Interviewer: The target is a Pseudomonas oxidoreductase of the SgcJ/EcaC family, possibly just one domain of it, and the binder is an antibody Fv.

Target: MKGITLLALLALPFAAHATPQCPAKPDVASLFDRWNAALLTGEPAQVAATYGADAVLLPTLSNRVRMTHDERLDYFQHFLANKPSGRIVSRTSQAACDSALDAGIYEFTFATTGETVQARYSFNYRWDGQQWLIASHHSSLMPEAAH

Starting design: VH: QVQLQQSDAELVKPGASVKISCKASGYNSIGIFMHWVKQKPEQGLEWIGYILLEVGKTKYNEKFKGKATLTADKSSSTAYMQLNSLTSEDSAVYFCKMSSGDYWGQGTTLTVSS VL: DIVMTQSQKFMSTSLGNRVSVTCKASQNIGNKLAWFQQKPGQSPKTLIYSASSRQSGVPDRFTGSGSGTDFTLTINNVQSEDLAEYFCQQNYGGRRTFGGGTKLEIK

Modelled complex:
């Protein structure tokens, strides 16, 4: 005996469009710690690797803006000579989908000379699809006399 | 091969001013503090201050504010220290010292005598 | 101001001996201490930074030790070229201060 065929009318769902995906919100303090740990290696290439390919560096101890990997490498070749380490004095941070801001005051200590230098800073980080990299870093010496 | 060459010894009268030079060669100025140090016999060493050569920022020992003025001419790679209102207490050997490595000038002897 | 005290102004020793130069800070300075050597008629030379780190080119017979307030420069196997004055310097505060110096003589 022939079976009964039941034809079900299936409603086709409309295709849902994929929503943009944000990476996990970065821990901004850990991004600074990565950069500071790179300073402590004494290797300019390690520090330069924390910056994105098109990153802009406005450095603490040079009037010249660094726009390329080689220019940032050159700056850190000299900056690392006296074994700097950084400490956050004050911080304000913000995060968006693919960007983060870390801004405030930090202090460098140069181990070989005992010099300390305070600067006002900003790090602007960008998600590149795989990691958080520095897109812009501005660091300026304090304008008032330190006492 | 960094070298620091200071200006020659000075003999000056009380009340005058003097400008001691420290010419640097064989260096890049990025991250370079130029320090100045005073040495008197039997009184030891005193830190005067520094200048950041690339950017011109200074810091002074409070004891030397108004006495010493630190400047730099980046185009000639020369740091300067001017000493004002000289007295016999300013008679000493003055050294410049570069923060990068262990580079000292040869010293400049200042004698303040009437 | 942070006062740096080198209690011995003069020390005398023989070649090959071990000597210790001491320096005391008036307050805790952590490891923010340098040692300098100055030979007669010469500019000072950095021996030790950060209390115990040797400057490049300094022989390993020079060692620095201590932290906080009490610091020591030890010279092992003293050589004739070690005839010099030795100074400590603190760099903890914004204003650097030096010890009074210790003159090492070789008899």
């Amino acid at each position: 005996m022939k079976g009964i065929t039941l034809l079900a009318l299936l409603a086709l769902p409309f295709a849902a469009h994929a929503t943009p995906q944000c990476p996990a919100k970065p821990d901004v303090a850990s991004l600074f710690d990565r950069w500071n740990a790179a300073l402590l290696t004494g290797e300019p290439a390690q520090v330069a690797a924390t910056y994105g390919a098109d990153a802009v560096l406005l450095p603490t101890l040079s009037n010249r803006v660094r726009m390329t990997h080689d220019e940032r490498l050159d700056y850190f070749q000299h900056f690392l000579a006296n074994k700097p380490s950084g400490r956050i004095v004050s911080r304000t941070s913000q995060a968006a989908c693919d960007s983060a801001l870390d801004a405030g005051i930090y202090e460098f200590t140069f181990a070989t000379t005992g010099e300390t230098v305070q600067a006002r800073y900003s790090f602007n980080y960008r998600w590149d699809g795989q990691q958080w990299l520095i897109a812009s870093h501005h660091s300026s010496l304090m304008p008032e006399a330190a006492h | 091969q960094v070298q620091l060459q200071q200006s020659d010894a000075e003999l000056v009268k009380p009340g005058a001013s003097v400008k001691i030079s420290c010419k640097a060669s064989g260096y890049n100025s990025i991250g370079i503090f130029m320090h100045w140090v005073k040495q008197k016999p039997e009184q030891g060493l005193e830190w005067i201050g520094y200048i950041l050569l690339e950017v011109g920022k200074t810091k002074y020992n409070e004891k030397f504010k108004g006495k010493a003025t630190l400047t730099a001419d980046k185009s000639s790679s020369t740091a300067y220290m001017q000493l004002n209102s000289l007295t016999s207490e300013d008679s000493a050997v003055y050294f410049c010292k570069m923060s990068s490595g262990d580079y000292w000038g040869q010293g400049t002897t200042l004698t303040v005598s009437s | 101001d942070i006062v740096m005290t080198q209690s011995q102004k003069f020390m005398s020793t023989s070649l090959g001996n071990r000597v210790s130069v001491t320096c005391k800070a008036s307050q805790n300075i952590g490891n923010k201490l340098a040692w300098f050597q100055q030979k007669p008629g010469q500019s000072p030379k950095t021996l030790i930074y950060s209390a115990s780190s040797r400057q490049s080119g300094v022989p390993d017979r020079f060692t620095g030790s201590g932290s906080g307030t009490d610091f020591t420069l030890t010279i092992n196997n003293v050589q004739s070229e070690d005839l010099a004055e030795y100074f400590c310097q603190q760099n903890y505060g914004g204003r650097r201060t030096f010890g009074g110096g210790t003159k090492l003589e070789i008899k």

Where is the site?

Designer: It spans the target's strand and turn from Phe110 to Val117, a helix bearing Tyr75 and His78, and patches around Leu61 and Leu141. Numbering runs sequentially along each chain. All structures and outcomes here come from a predictive model, not from measurement, and real binding may differ.

Interviewer: What does changing VH serine 99 to glutamate and VL serine 50 to phenylalanine do?

Designer: It brings a large predicted loss. Originally, VH Ser99 in CDR-H3 grazes the target's Asn82 and Thr113, while VL Ser50 in CDR-L2 hydrogen-bonds to the Ala111 backbone. The mutant cannot be placed reliably. Phenylalanine lacks the bonding hydroxyl and glutamate adds bulk and charge, so either could be responsible.

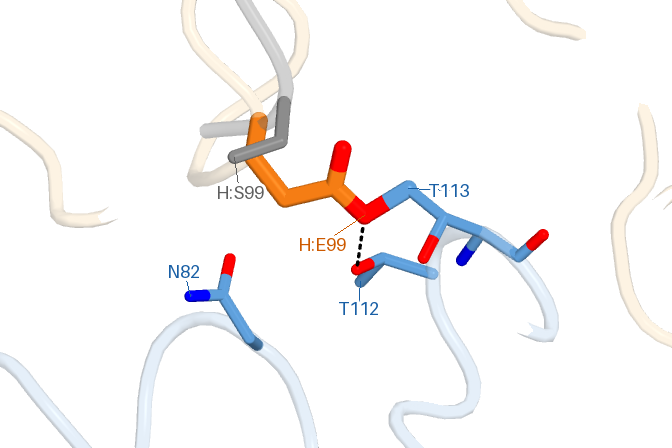
VH serine 99 to glutamate beside target Asn82, Thr112 and Thr113, with the old side chain gray, the new one orange and target residues blue. Each close-up shows one of several predicted models, with close polar atoms joined by dashes; the text follows the consensus of the predictions, so the two can differ.

Interviewer: What about VL lysine 32 to arginine with VL asparagine 91 to serine?

Designer: That is predicted to be beneficial, and becomes the current lead. In CDR-L1, Lys32 only brushes the target's Thr109, whereas arginine lies against Gly114 and hydrogen-bonds to its backbone. Its broad guanidinium group plausibly suits an exposed turn. In CDR-L3, Ser91 keeps asparagine's contact with Gly114 but gives up the bond to the Thr113 backbone. This mutant alone cannot divide the credit.

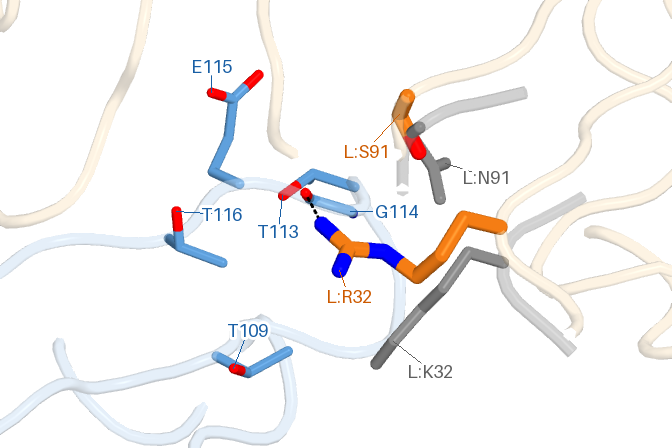
VL lysine 32 to arginine and asparagine 91 to serine, with target Thr109 and Thr113 through Thr116.

Interviewer: And VH phenylalanine 33 to valine plus VH histidine 35 to arginine?

Designer: The pair is predicted to be strongly deleterious. VH Phe33 rests on the target's Phe110, Glu115 and Val117, and VH His35 hydrogen-bonds to Glu115. No dependable binding arrangement emerges once both are replaced. Valine may be too small to cover that surface, or arginine too long despite its complementary charge.

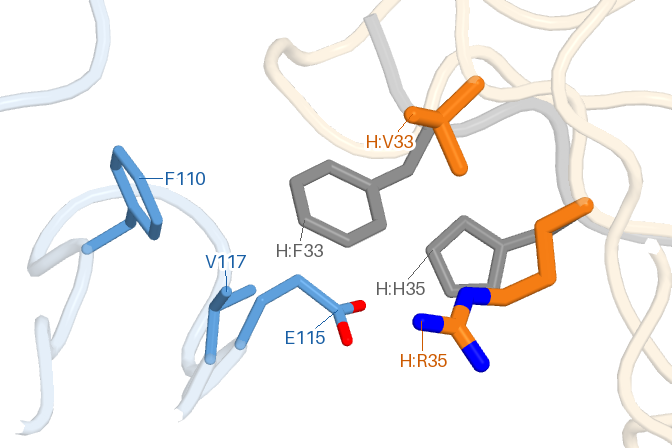
VH phenylalanine 33 to valine and histidine 35 to arginine, laid onto the earlier design's pose beside target Phe110, Glu115 and Val117.

Interviewer: In CDR-H2, how does VH lysine 57 to tyrosine fare?

Designer: It gives a predicted gain and is carried forward. Both side chains lie against the target's Leu141 and hydrogen-bond to the Met142 backbone, while VH Glu54 loses its contact with Ser62. An uncharged ring may suit the leucine better than lysine does, but the contacts themselves don't explain the gain.

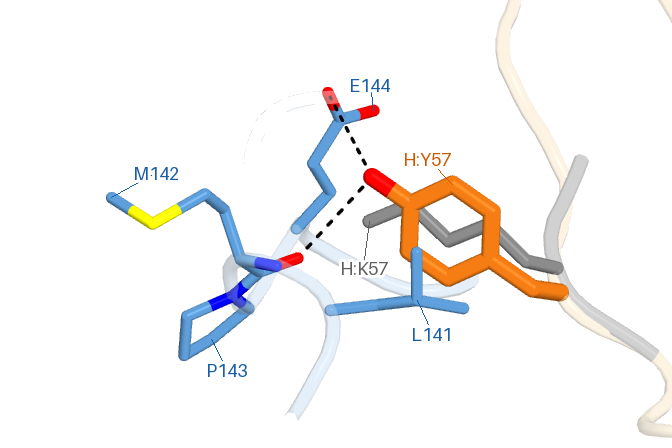
VH lysine 57 to tyrosine, with target Leu141, Met142, Pro143 and Glu144.

Interviewer: Suppose VH tyrosine 57 goes back to lysine, alongside VL serine 50 to asparagine.

Designer: A predicted loss follows, so the current lead stands. Lysine retains the contacts with the target's Leu141 and Met142, and asparagine bonds to the Ala111 backbone as serine does. Undoing the tyrosine substitution could be enough to explain the result, leaving asparagine's own effect uncertain.

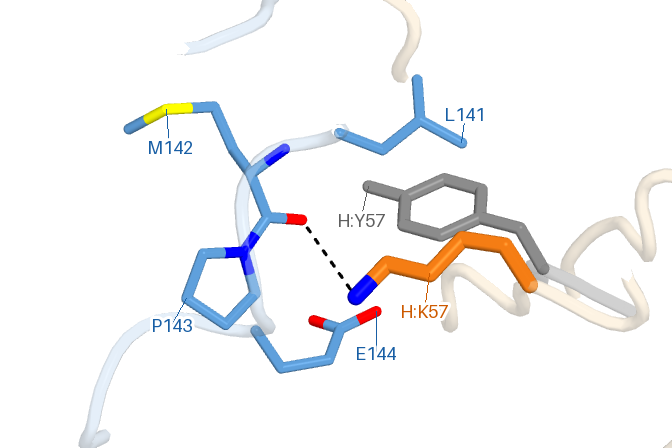
VH tyrosine 57 to lysine, with target Leu141 through Glu144.

Interviewer: What happens with VH leucine 52 to isoleucine?

Designer: This substitution is predicted to be beneficial, and joins the current lead. Either isomer in this CDR-H2 position makes hydrophobic contact with the target's Leu61, and VH Glu54 now regains its contact with Ser62. Branching nearer the backbone may seat the loop more favorably.

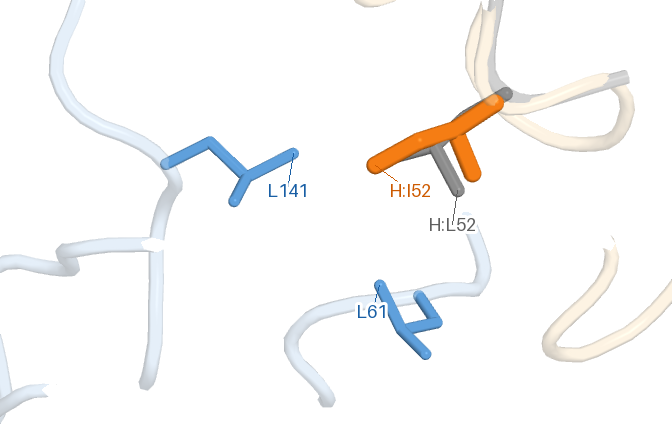
VH leucine 52 to isoleucine, with target Leu61 and Leu141.

Interviewer: And VH glycine 31 to asparagine together with VL tyrosine 49 to serine?

Designer: Together they are predicted to be deleterious. Glycine in CDR-H1 hardly reaches the target, whereas asparagine meets Leu61 and bonds to the His78 backbone. But VL Tyr49, a framework residue, bonds to the target's Lys83 and covers Ala111 and Thr112, and serine keeps none of that. Contacts from VH Asn28 to His78, VH Phe33 to Phe110 and VH Ser99 to Asn82 also disappear. Either the missing ring or a shifted CDR-H1 could be the cause.

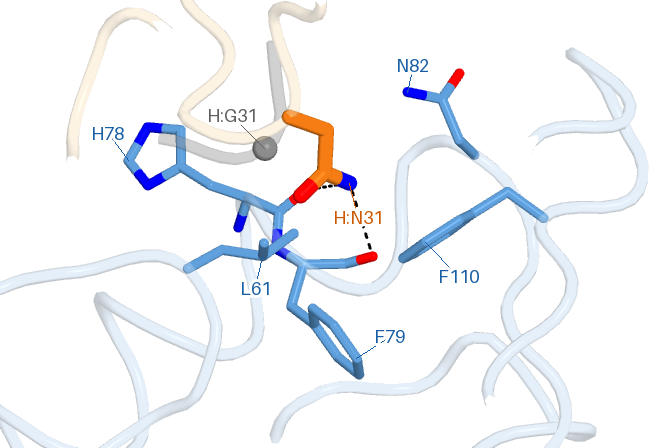
VH glycine 31 to asparagine, with target Leu61, His78, Phe79, Asn82 and Phe110.

Interviewer: What if VL serine 91 returns to asparagine?

Designer: The reversal is predicted to be neutral, so serine stays. Both residues sit against the target's Gly114, although VH Ser99 loses its bond to Asn82. This suggests that VL Arg32 supplies most of the earlier paired gain.

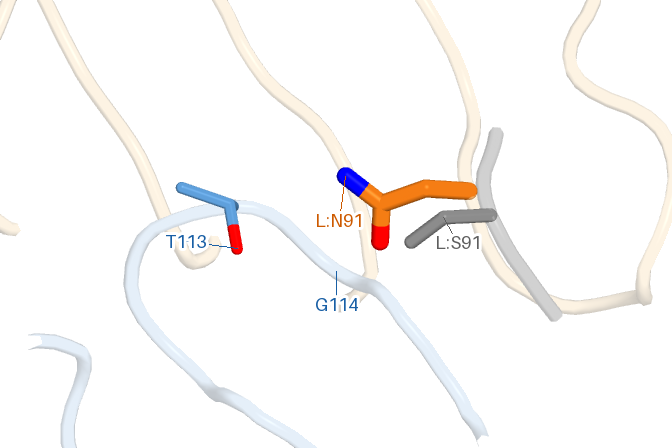
VL serine 91 to asparagine, with target Thr113 and Gly114.

Interviewer: How about VH serine 100 to asparagine with VL arginine 96 to valine?

Designer: Little change is predicted, and neither is kept. VH position 100 only skims the target's Asn82 either way. VL Arg96 in CDR-L3 bonds to the backbone of Thr113 and Gly114, while valine makes no lasting contact. VL Arg32 also trades its bond to Thr116 for contact with Thr109. The contacts don't explain why losing those bonds costs so little.

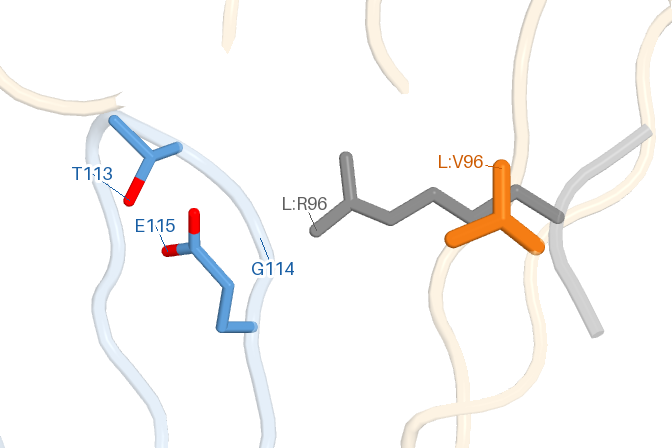
VL arginine 96 to valine, with target Thr113, Gly114 and Glu115.

Interviewer: What comes of VL arginine 32 to histidine?

Designer: A predicted loss, so arginine remains. It hydrogen-bonds to the target's Gly114 backbone and to Thr116, whereas histidine merely brushes Thr109, and VH His35 no longer presses against Glu115. Histidine is shorter, but lysine also misses these bonds, so arginine probably helps through both its reach and its spread of hydrogen-bond donors.

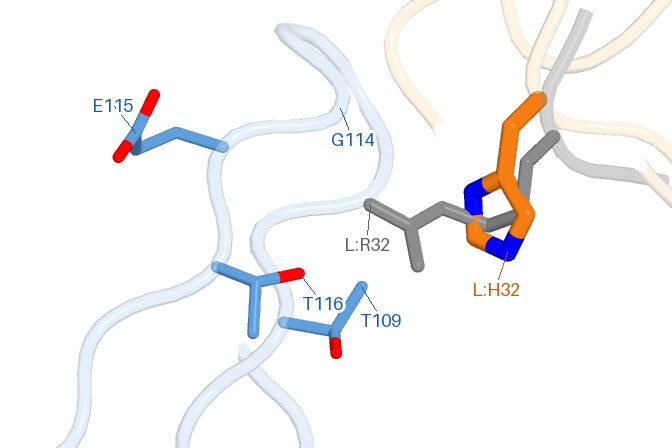
VL arginine 32 to histidine, with target Thr109, Gly114, Glu115 and Thr116.

Interviewer: And VH serine 99 to valine combined with VL arginine 96 to isoleucine?

Designer: Here the predicted loss is large. Valine touches the target's Asn82 and Thr113 but cannot make serine's bond to Asn82, and isoleucine forfeits arginine's hold on Thr113 and Gly114. VL Arg32 loses its bonds to Gly114 and Thr116 as it meets Thr109, and VH Tyr57 loses its bond to Met142. Since the mutant with valine at VL 96 holds up, the change at VH 99 is a suspect, though it isn't isolated.

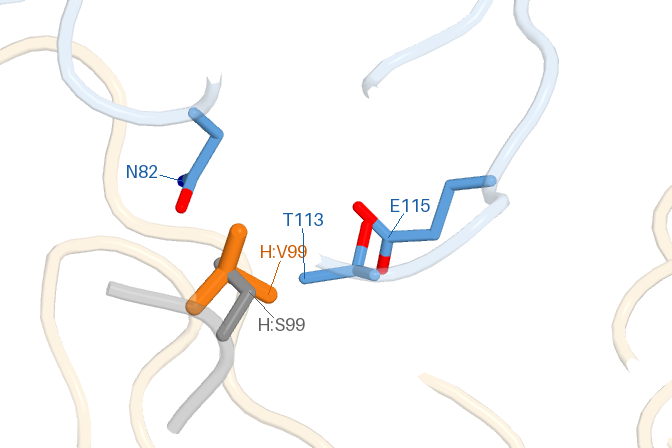
VH serine 99 to valine, with target Asn82, Thr113 and Glu115.

Interviewer: What does VH glutamate 54 to glutamine do?

Designer: It is predicted to be strongly deleterious. Glutamate in CDR-H2 rests against the target's Ser62, while glutamine only skirts Leu61, Ser62 and Asn63. VH Phe33 also loses Phe110, and VH Tyr57 its bond to Met142. The side chains are nearly the same size, so the negative charge probably matters, although no salt bridge appears to account for it.

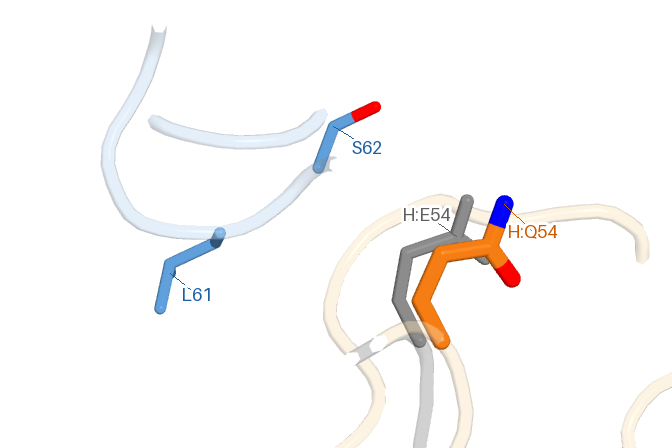
VH glutamate 54 to glutamine, with target Leu61 and Ser62.

Interviewer: Take VH tyrosine 50 to tryptophan with VL arginine 96 to tyrosine.

Designer: The combination yields a predicted gain and becomes the current lead. VH Trp50 extends the old contact with the target's Glu115 to Val117. VL Tyr96 keeps arginine's backbone bonds to Thr113 and Gly114 and adds one to the Glu115 backbone. Better coverage of this turn may outweigh the contacts lost from VH Val55 to Asn63, VL Arg32 to Thr116 and VL Tyr49 to Ala111. Neither substitution can be credited separately.

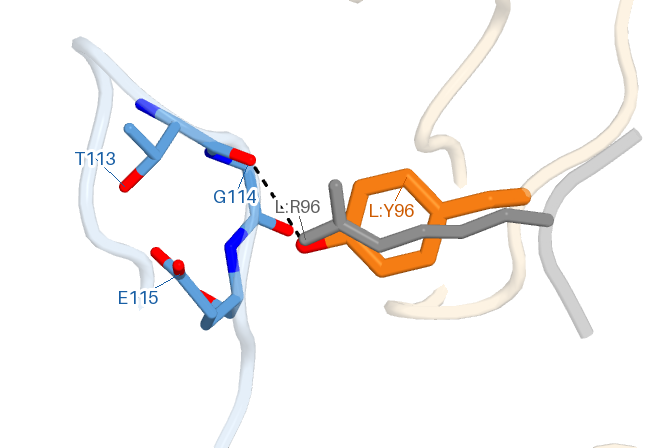
VL arginine 96 to tyrosine, with target Thr113, Gly114 and Glu115.

Interviewer: What about VH phenylalanine 33 to leucine?

Designer: A large loss is predicted. The ring spans the target's Phe110, Glu115 and Val117, and with leucine there is no trustworthy placement of the antibody. Hydrophobicity alone seems insufficient: this surface probably needs a broad, flat ring, which also fits the result for the mutant with valine here.

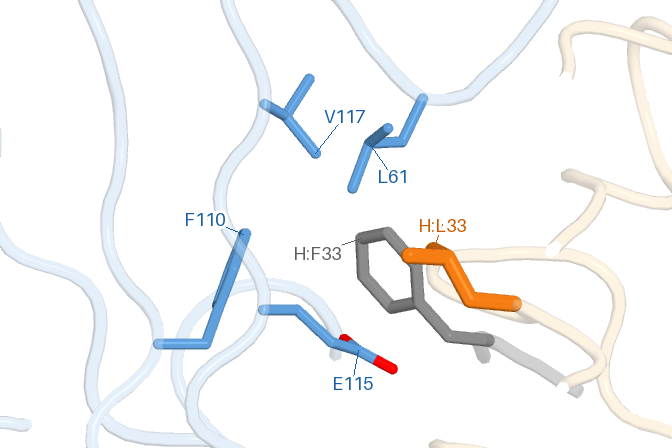
VH phenylalanine 33 to leucine, with target Leu61, Phe110, Glu115 and Val117.

Interviewer: And VH isoleucine 30 to histidine?

Designer: That is predicted to be neutral, and isn't adopted. Isoleucine in CDR-H1 leans on the target's Tyr75 and His78, while histidine keeps only His78. Meanwhile VH Phe33 reaches Leu61 and VH Glu54 bonds to Ser62, which may compensate.

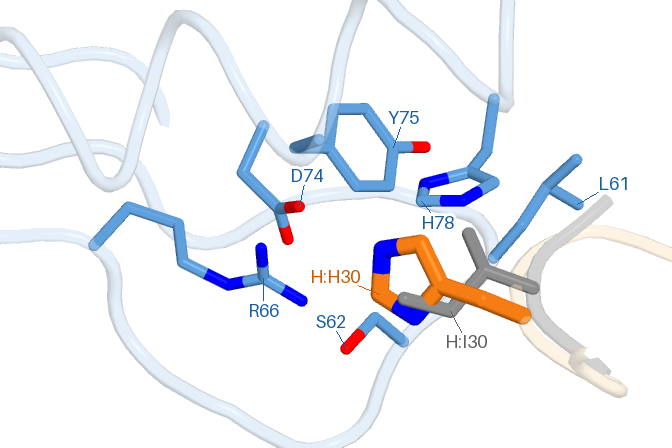
VH isoleucine 30 to histidine, with target Leu61, Ser62, Tyr75 and His78.

Interviewer: How does VH asparagine 28 to leucine compare?

Designer: The prediction is essentially unchanged, so asparagine stays. It touches and hydrogen-bonds to the target's His78, whereas leucine has no persistent contact. VH Ser99 loses its bond to Asn82, but VH Phe33 gains Leu61 and VH Glu54 bonds to the Asn63 backbone. The His78 bond appears dispensable.

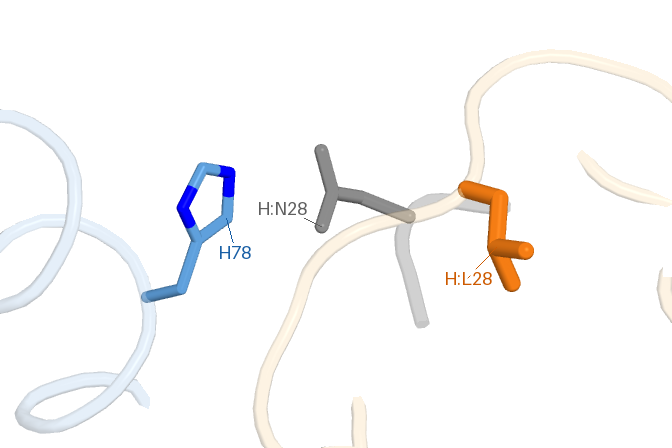
VH asparagine 28 to leucine, with target His78.

Interviewer: And VH tyrosine 57 to glycine?

Designer: It is predicted to be neutral, leaving the current lead in place. Glycine gives up the bond to the target's Met142 and scarcely meets Leu141, and VH Ser99 loses its bond to Asn82. However, VH Ile52 now contacts Leu141, perhaps filling in. Tyrosine's earlier advantage may therefore owe more to removing lysine than to adding a ring.

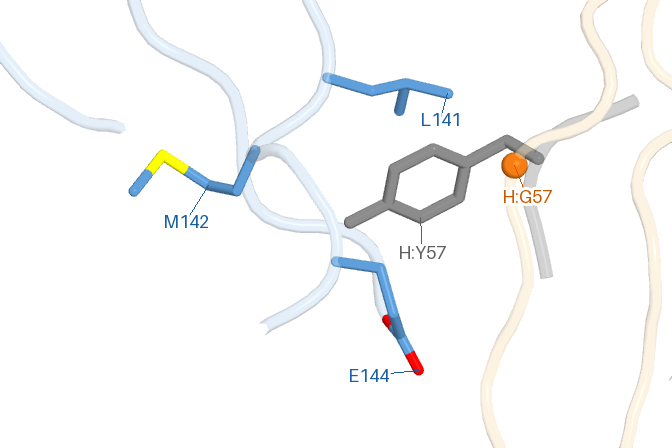
VH tyrosine 57 to glycine, with target Leu141, Met142 and Glu144.

Interviewer: Which design is best overall?

Designer: The one carrying VH Trp50, Ile52 and Tyr57 with VL Arg32, Ser91 and Tyr96. It shows a large predicted gain over the start, and its interface is modelled with confidence.

Final design: VH: QVQLQQSDAELVKPGASVKISCKASGYNSIGIFMHWVKQKPEQGLEWIGWIILEVGYTKYNEKFKGKATLTADKSSSTAYMQLNSLTSEDSAVYFCKMSSGDYWGQGTTLTVSS VL: DIVMTQSQKFMSTSLGNRVSVTCKASQNIGNRLAWFQQKPGQSPKTLIYSASSRQSGVPDRFTGSGSGTDFTLTINNVQSEDLAEYFCQQSYGGRYTFGGGTKLEIK

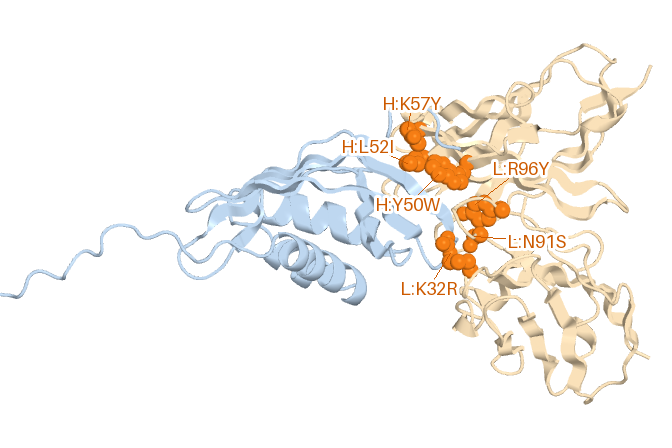
The whole final complex, with the target pale blue, the binder pale orange and side chains that differ from the start as orange spheres.

Interviewer: So what does this target want from a binder?

Designer: The predictions favor an aromatic ring at VH 33 over the target's Phe110 and Val117, with VH His35 and Trp50 beside Glu115. They favor hydrogen-bond donors that reach the backbone of the Thr113 and Gly114 turn, notably VL Arg32, with VL Tyr96 helping as part of a pair. Near the target's Leu61 and Ser62, they prefer isoleucine at VH 52 and an acidic side chain at VH 54. Small polar residues at VH 99 and VL 50, and tyrosine at VL 49, look worth keeping, though that evidence comes from paired substitutions.

VH 28, VH 30 and VL 91 appear more tolerant, and VH 57 accepts tyrosine or glycine. The predictions argue against lysine at VH 57, histidine at VL 32 and, most strongly, an aliphatic side chain at VH 33 or glutamine in place of VH Glu54.